The starting design was a 69-residue minibinder that laid two helices against a bacterial TfoX N-terminal domain-containing protein.

Target: MTGSTDGTYAASLARFEALVASTPGVERKGATMPYTSLHGHMFSFLTKEGTLALRLPAGTREAFLTKYKTRLCEQHGHVMVEYVVVPSAILARPAALRPYFEASVAYVRSLPPKATTRPAKKTAAKKTAAKKTAAKKTAAKKTAAKKTTAKKR

Starting binder: NEEEEEEKEEEKKEFNEFVQDLRDMFYEILDEIEKKFANIMSKKEMDKLFDKMSKKFYKFINKLEKLFQ

Predicted starting complex, target first:
């Protein structure tokens, strides 16, 4: 039973739904374009071809890519940063996939919340993310030699 | 050019986060459209519309990425 046979999308959707249903606090959204999100951060979605894409933190992402010999997800030539393609054979093996799905959940729970359906909450979350990025930018400049600047090159 | 390379890397990270936010919003918008129009549009009509919107969305994202570089 693989994601590449007859009924491939339906089988993949059923497996995605089972995975989500067995994960407390997570609901599948998007009947047409299925996805999951927590606190405004999408972390998994199913393509029209029945391919699961899963957002993972850097270390776990690299381990997954290597172990299952897969790649980052692309949609119409756009690389989905942080999202790995889950091979159909692995989607069919919930015991193998479970730790990675849970790692994805933990990852997005660690991110600042942002609005999902209320723009005011989304604005607050974006402000927090921008602050974190600005703080890192300042720290990086402080540790870098003055011989380089964005203005000069 | 160590400082310039670090600043460029940080700007790339900020841009990637912005694009991530746009993708999150895109999926949320489509989910809301589906909820409001479920009684009006057939599933096949919704599939076709969303496929078209997705192609246009990612074409737009690709243009933004080229302008950023």
């Amino acid at each position: 039973m693989t994601g590449s046979t007859d009924g491939t999308y339906a089988a993949s959707l059923a497996r995605f739904e089972a995975l989500v249903a067995s994960t407390p606090g997570v609901e599948r959204k998007g009947a047409t374009m299925p996805y999951t999100s927590l606190h405004g951060h999408m972390f998994s979605f199913l393509t029209k071809e029945g391919t699961l894409a899963l957002r993972l933190p850097a270390g776990t992402r690299e381990a997954f890519l290597t172990k299952y010999k897969t790649r980052l997800c692309e949609q119409h030539g756009h690389v989905m940063v942080e999202y790995v393609v889950v091979p159909s054979a692995i989607l069919a093996r919930p015991a193998a996939l479970r730790p990675y799905f849970e790692a994805s959940v933990a990852y997005v729970r660690s991110l600042p919340p942002k609005a999902t359906t209320r723009p005011a909450k989304k604005t607050a979350a974006k402000k927090t993310a921008a602050k974190k990025t600005a703080a890192k930018k300042t720290a990086a400049k402080k540790t870098a030699a003055k011989k380089t600047t964005a203005k000069k090159r | 050019n160590e400082e310039e390379e670090e600043e460029k890397e940080e700007e790339k990270k900020e841009f990637n986060e912005f694009v991530q936010d746009l993708r999150d919003m895109f999926y949320e918008i489509l989910d809301e459209i589906e909820k409001k129009f479920a009684n009006i549009m057939s599933k096949k009509e919704m599939d076709k519309l969303f496929d078209k919107m997705s192609k246009k969305f990612y074409k737009f994202i690709n243009k933004l990425e080229k302008l950023f570089q």

Every structure and binding outcome here was computed, not measured.

On binder helix 1, Y27 sat among target M33, Y35, M42 and F45, while D21 and D24 formed salt bridges with target K114, and D31 and E34 hydrogen-bonded to the target's G30–T32 loop. Helix 2 brought F50 against target T32 and M33, and Y58, I61, N62 and E65 around target H78.

The first mutant, Q20R, replaced a glutamine resting against target R55. It was predicted to match the parent sequence, the best design up to that point, and was set aside. The pose shifted, and the arginine paired with target E82 but lay near R55, so attraction and repulsion may have cancelled.

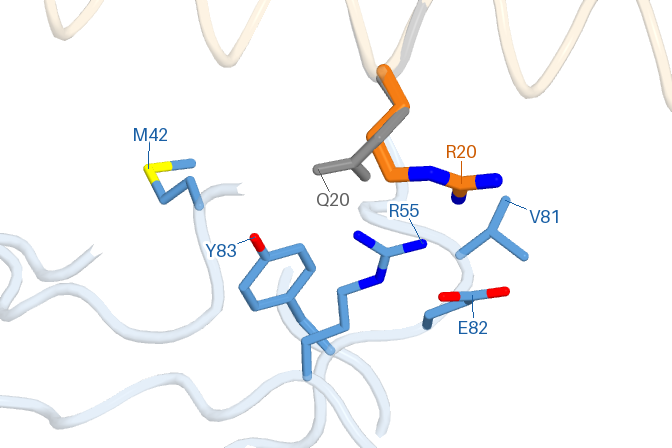
Q20R is shown with the old side chain gray, the new one orange, and target residues including R55 and E82 blue. Each close-up shows one of several predicted models, with close polar atoms joined by dashes; the discussion ignores those that don't recur across predictions.

Y27F removed the hydroxyl from the ring lying among target M33, Y35, M42 and F45. Its predicted effect was improved binding, and this mutant became the parent sequence. Phenylalanine kept the same neighbors, suggesting that this largely hydrophobic patch preferred a ring without a polar group.

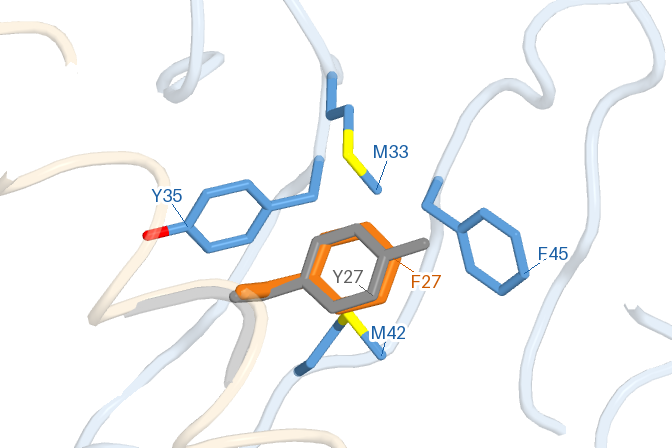
Y27F is shown among target M33, Y35, M42 and F45.

M25D put an acid at a helix 1 position with no consistent target contact. In the model it seemed to bind about as strongly as the parent sequence, and was not kept. The aspartate only grazed target K114, apparently too little to matter.

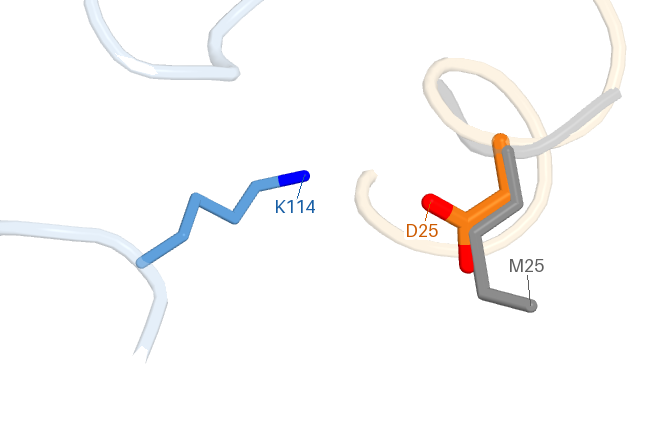
M25D is shown near target K114, with the old binder overlaid on the new pose.

F27Y, E28D, F50Y and K55H came together. F27 had occupied the hydrophobic patch, E28 had brushed target Y35 and G40, F50 had covered target T32 and M33, and K55 had met target H76. Binding was predicted to suffer. D28 hydrogen-bonded to target Y35 and Y50 kept its neighbors, but Y27 lost target F45, L30 lost target M33, and H55 scarcely reached target H76. The restored hydroxyl at 27 plausibly contributed, though the other substitutions could have too.

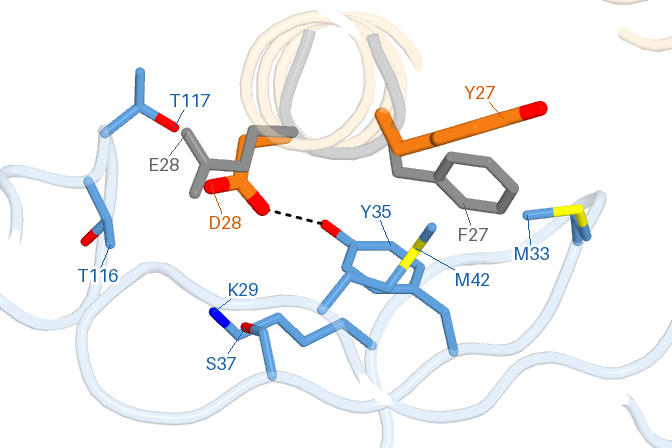
F27Y and E28D are shown with target M33, Y35 and M42.

The next mutant combined E34K, F50Y, S54L and K55Y. E34 had hydrogen-bonded to target A31 and T32, while the other positions lay along target T32, M33 and H76, S54 only lightly. The modelled complex bound far less tightly than the parent sequence's. No reliable pose emerged, so the loss of E34's hydrogen bonds was only a possible cause.

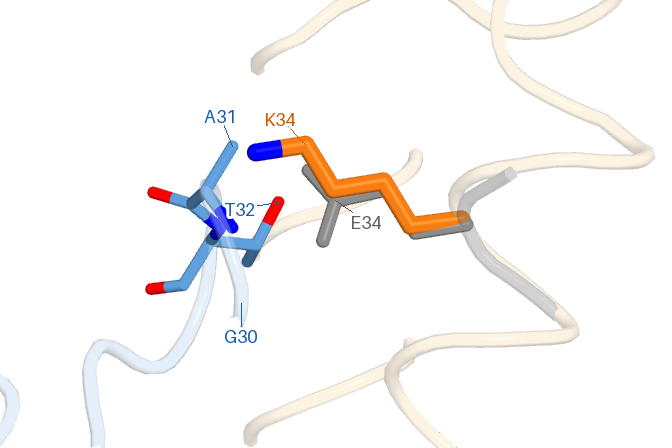
E34K is overlaid on the earlier pose beside target G30, A31 and T32.

D21N, F26Y, F27K and D31N altered helix 1, where D21 had paired with target K114, F26 had skimmed target M33, F27 had filled the hydrophobic patch, and D31 had bonded to target G30. With these present, the binder's predicted hold loosened greatly. The mutant could not be placed with confidence. Burying a lysine at 27 was probably costly, but that substitution was not isolated.

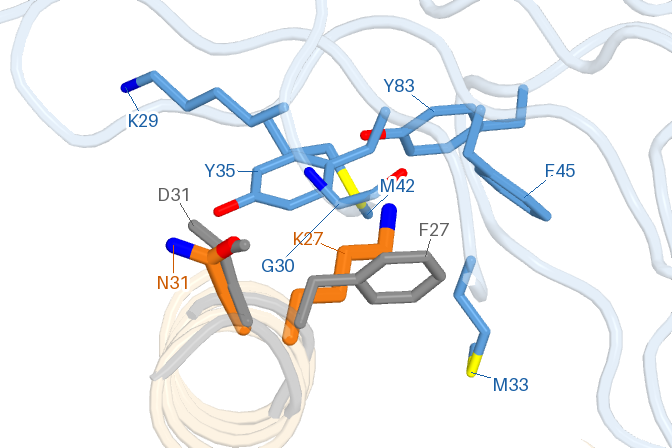
F27K and D31N are overlaid on the earlier pose near target G30, M33, Y35 and F45.

D21S removed that aspartate's salt bridge to target K114. The mutant was expected to equal the parent sequence, which stayed in place. Serine hydrogen-bonded to the same lysine, suggesting that a charge was unnecessary here.

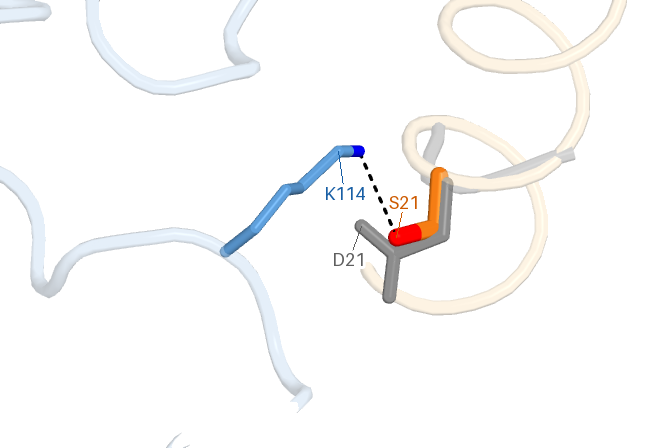
D21S is shown beside target K114, with the old binder overlaid on the new pose.

D51E lengthened the helix 2 acid paired with target K48. Computed binding was comparable, and the substitution was not adopted. Glutamate preserved the salt bridge, presumably because the flexible lysine accommodated either length.

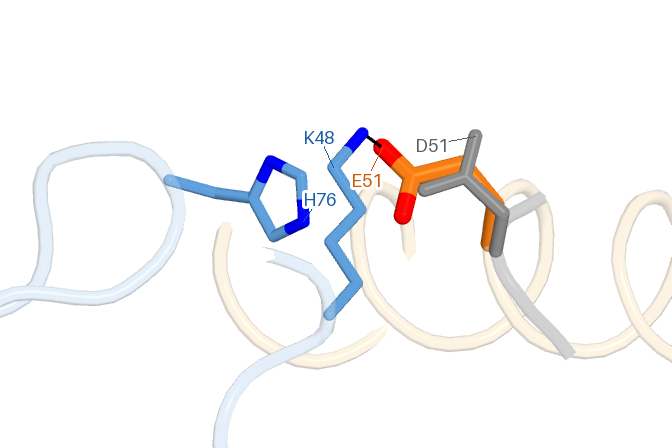
D51E is shown with target K48 and H76.

Q20W placed a large aromatic where glutamine had met target R55. This mutant appeared in the model to bind less strongly than the parent sequence. Tryptophan reached target V81 and E82 as well, while binder hydrogen bonds around target H78 rearranged. Covering the charged R55 and E82 may have cost more than the added packing returned.

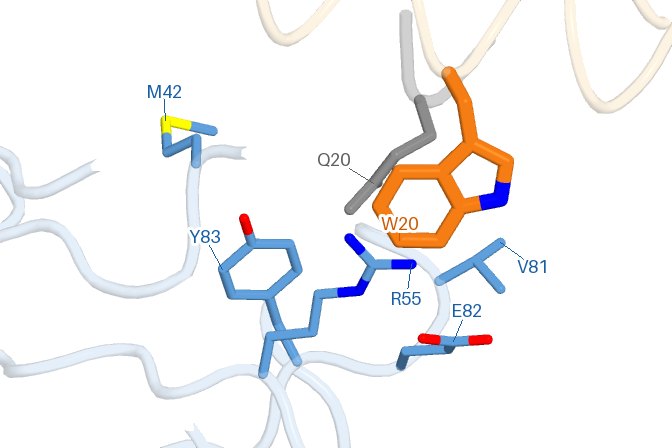
Q20W is shown with target R55, V81 and E82.

Q20L swapped the same glutamine beside target R55 for a smaller hydrophobe. Predicted binding was compromised. Leucine also touched target R55, V81 and E82, supporting the inference that this charged surface preferred a polar partner, such as glutamine or arginine.

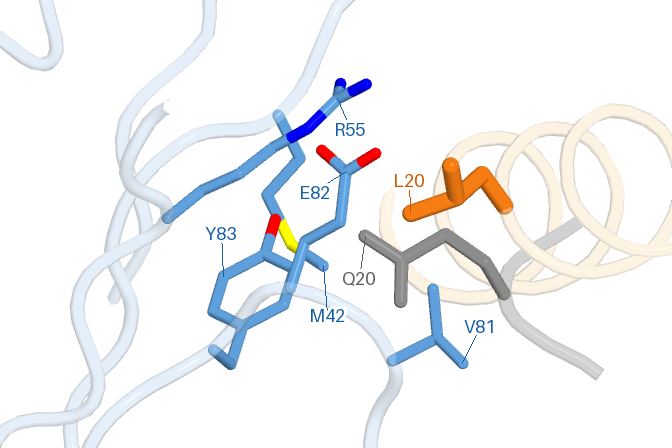
Q20L is shown with target R55, V81 and E82.

D21N, D24N, L30V and E65D neutralized both acids paired with target K114 and shortened the residues touching target M33 and H78. The complex was computed to be less tight. Both asparagines found hydrogen bonds, and V30 and D65 kept their partners, but the pose shifted: D31 left target G30 and Y35, and E34 lost its bond to target A31. Either that movement or the missing salt bridges could have been responsible.

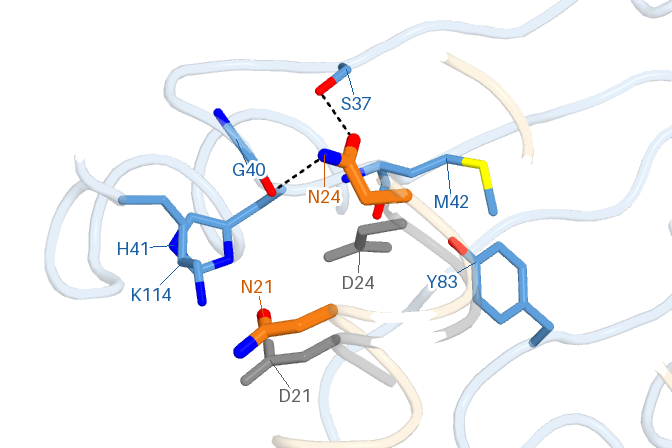
D24N and D21N are shown with target S37, G40, M42 and K114.

I61Q made polar a helix 2 residue that had leaned on target H78. With it, the modelled grip weakened sharply. Glutamine made no lasting contact, R23 lost its hydrogen bond to target H78, and Y58 came away from target H78 and M80. Isoleucine probably steadied this loop for its neighbors.

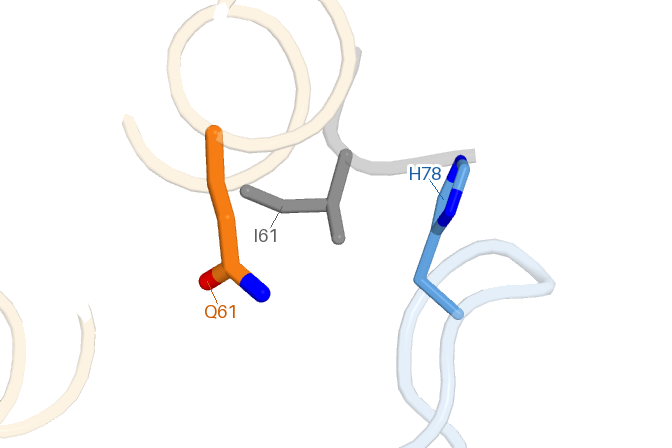
I61Q is shown beside target H78.

D31S shortened a residue that had bonded to the target's G30 backbone and touched Y35. The mutant was predicted to match the parent sequence and was not carried forward. Serine stayed against target Y35 without the hydrogen bond, which therefore seemed dispensable.

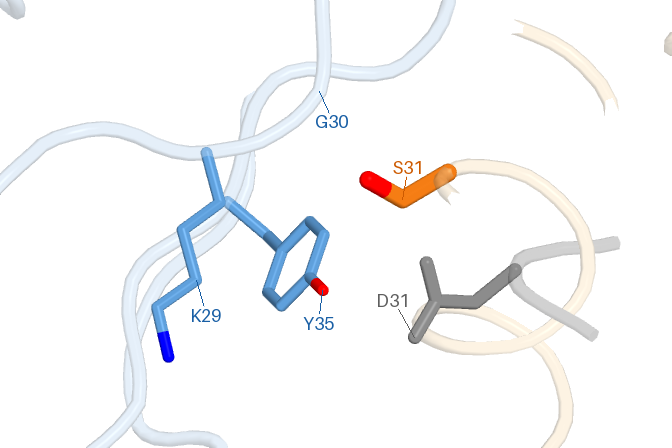
D31S is shown with target K29, G30 and Y35.

N62H replaced an asparagine that had bonded to the target's H76 backbone and rested on H78. The computed effect was reduced binding. Histidine held neither contact, perhaps because its ring fitted poorly against the loop.

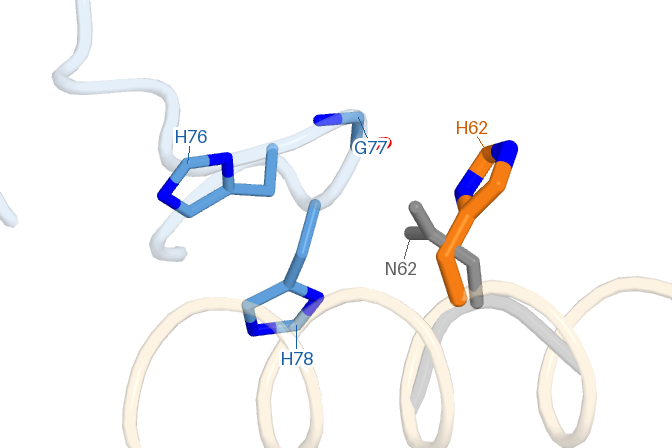
N62H is shown with target H76, G77 and H78.

D47E extended a helix 2 acid that had only just reached target T32. Its modelled binding seemed about as strong, so the parent sequence stood. Glutamate settled against T32, but this peripheral contact apparently added little.

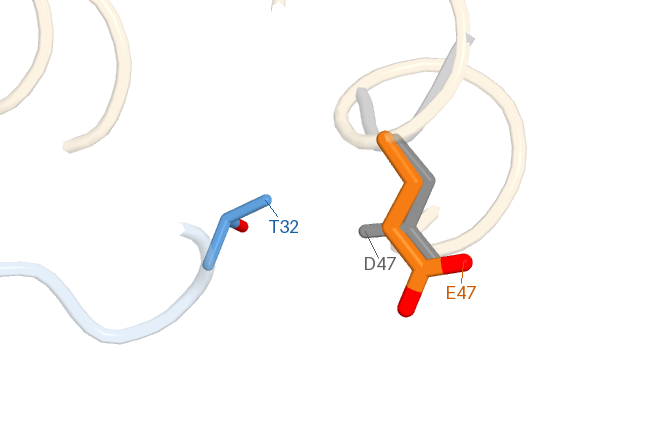
D47E is shown beside target T32.

E34K, now alone, reversed the charge of the residue bonded to the backbone of target A31 and T32 and to T32's side chain. Binding was predicted to be severely compromised. The model found no dependable pose. Lysine's side chain cannot accept hydrogen bonds as a carboxylate does, so an anchor was probably lost, enough to explain the earlier combination containing E34K.

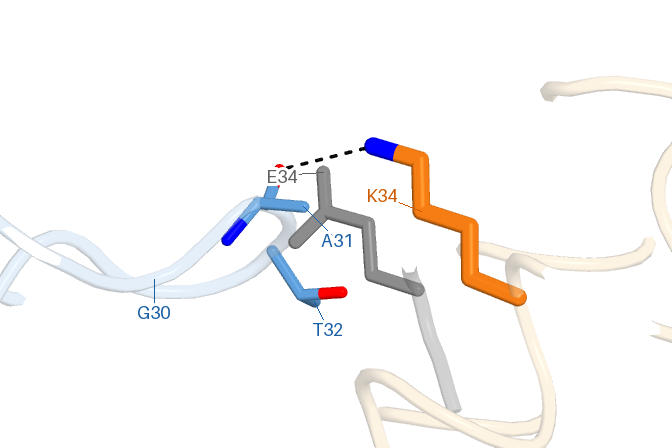
E34K is overlaid on the earlier pose near target G30, A31 and T32.

V19I, E28K, E34S and F50L were made together. V19 had grazed target H78 and E28 target Y35 and G40, while E34 and F50 had held the target's A31–M33 stretch. The predicted complex was far weaker. K28 reached target T117, but I19 and L50 had no stable contact, and S34 hardly met target T32. Losing the glutamate anchor was again a likely contributor.

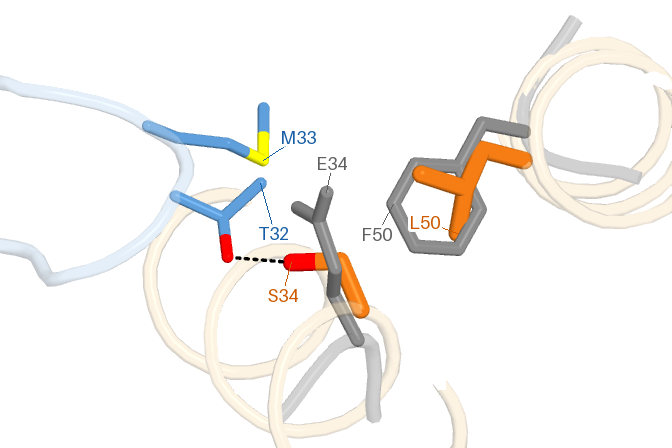
E34S and F50L are shown near target T32 and M33, with the old binder overlaid on the new pose.

Another mutant combined D21S, R23T, F50L and N62V. D21 had paired with target K114, R23 had bonded to target H78 and V81, F50 had covered target T32 and M33, and N62 had bonded to target H76. With these substitutions the predicted hold tightened, and the mutant became the parent sequence. V62 lay against target G77 and H78, L50 kept target T32 and M33, and N16 gained target V81. S21 and T23 made only glancing contacts, and E34 lost its bond to target A31. Nonpolar packing may have outweighed the lost polar bonds, but the contacts did not clearly explain the gain, and no single substitution could be credited.

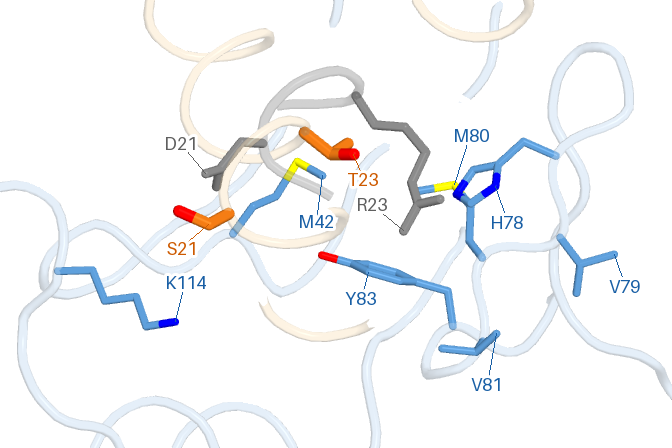
R23T and D21S are shown with target M42, H78, M80 and K114.

That mutant was the best design overall, predicted to bind better than the start and carrying D21S, R23T, Y27F, F50L and N62V.

Final binder: NEEEEEEKEEEKKEFNEFVQSLTDMFFEILDEIEKKFANIMSKKEMDKLLDKMSKKFYKFIVKLEKLFQ

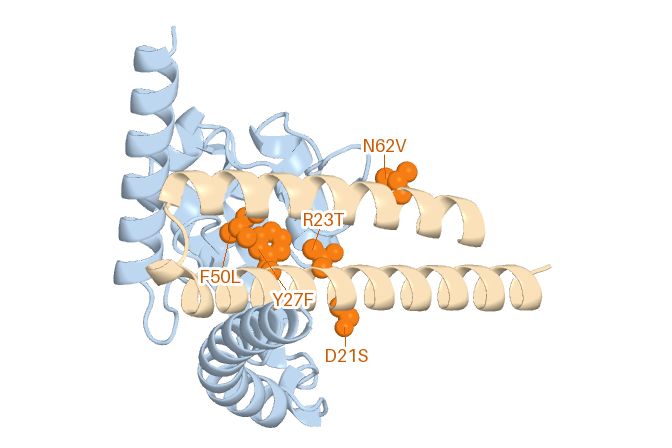
The final complex is shown with the target pale blue, the binder pale orange, and side chains changed from the start as orange spheres.

The predictions favored a binder with phenylalanine at 27 against target M33, Y35, M42 and F45, glutamate at 34 bonding to target T32, and hydrophobic I61 beside Y58 on target H78. They also favored a polar residue at 20, near target R55 and E82. The best design retained D24 and L30, and accommodated leucine at 50 and valine at 62 in combination. Positions 21, 25, 31, 47 and 51 tolerated the single substitutions tried. The changes to avoid were lysine at 34, glutamine at 61, hydrophobes at 20, histidine at 62, and a hydroxyl or, probably, a charge at 27.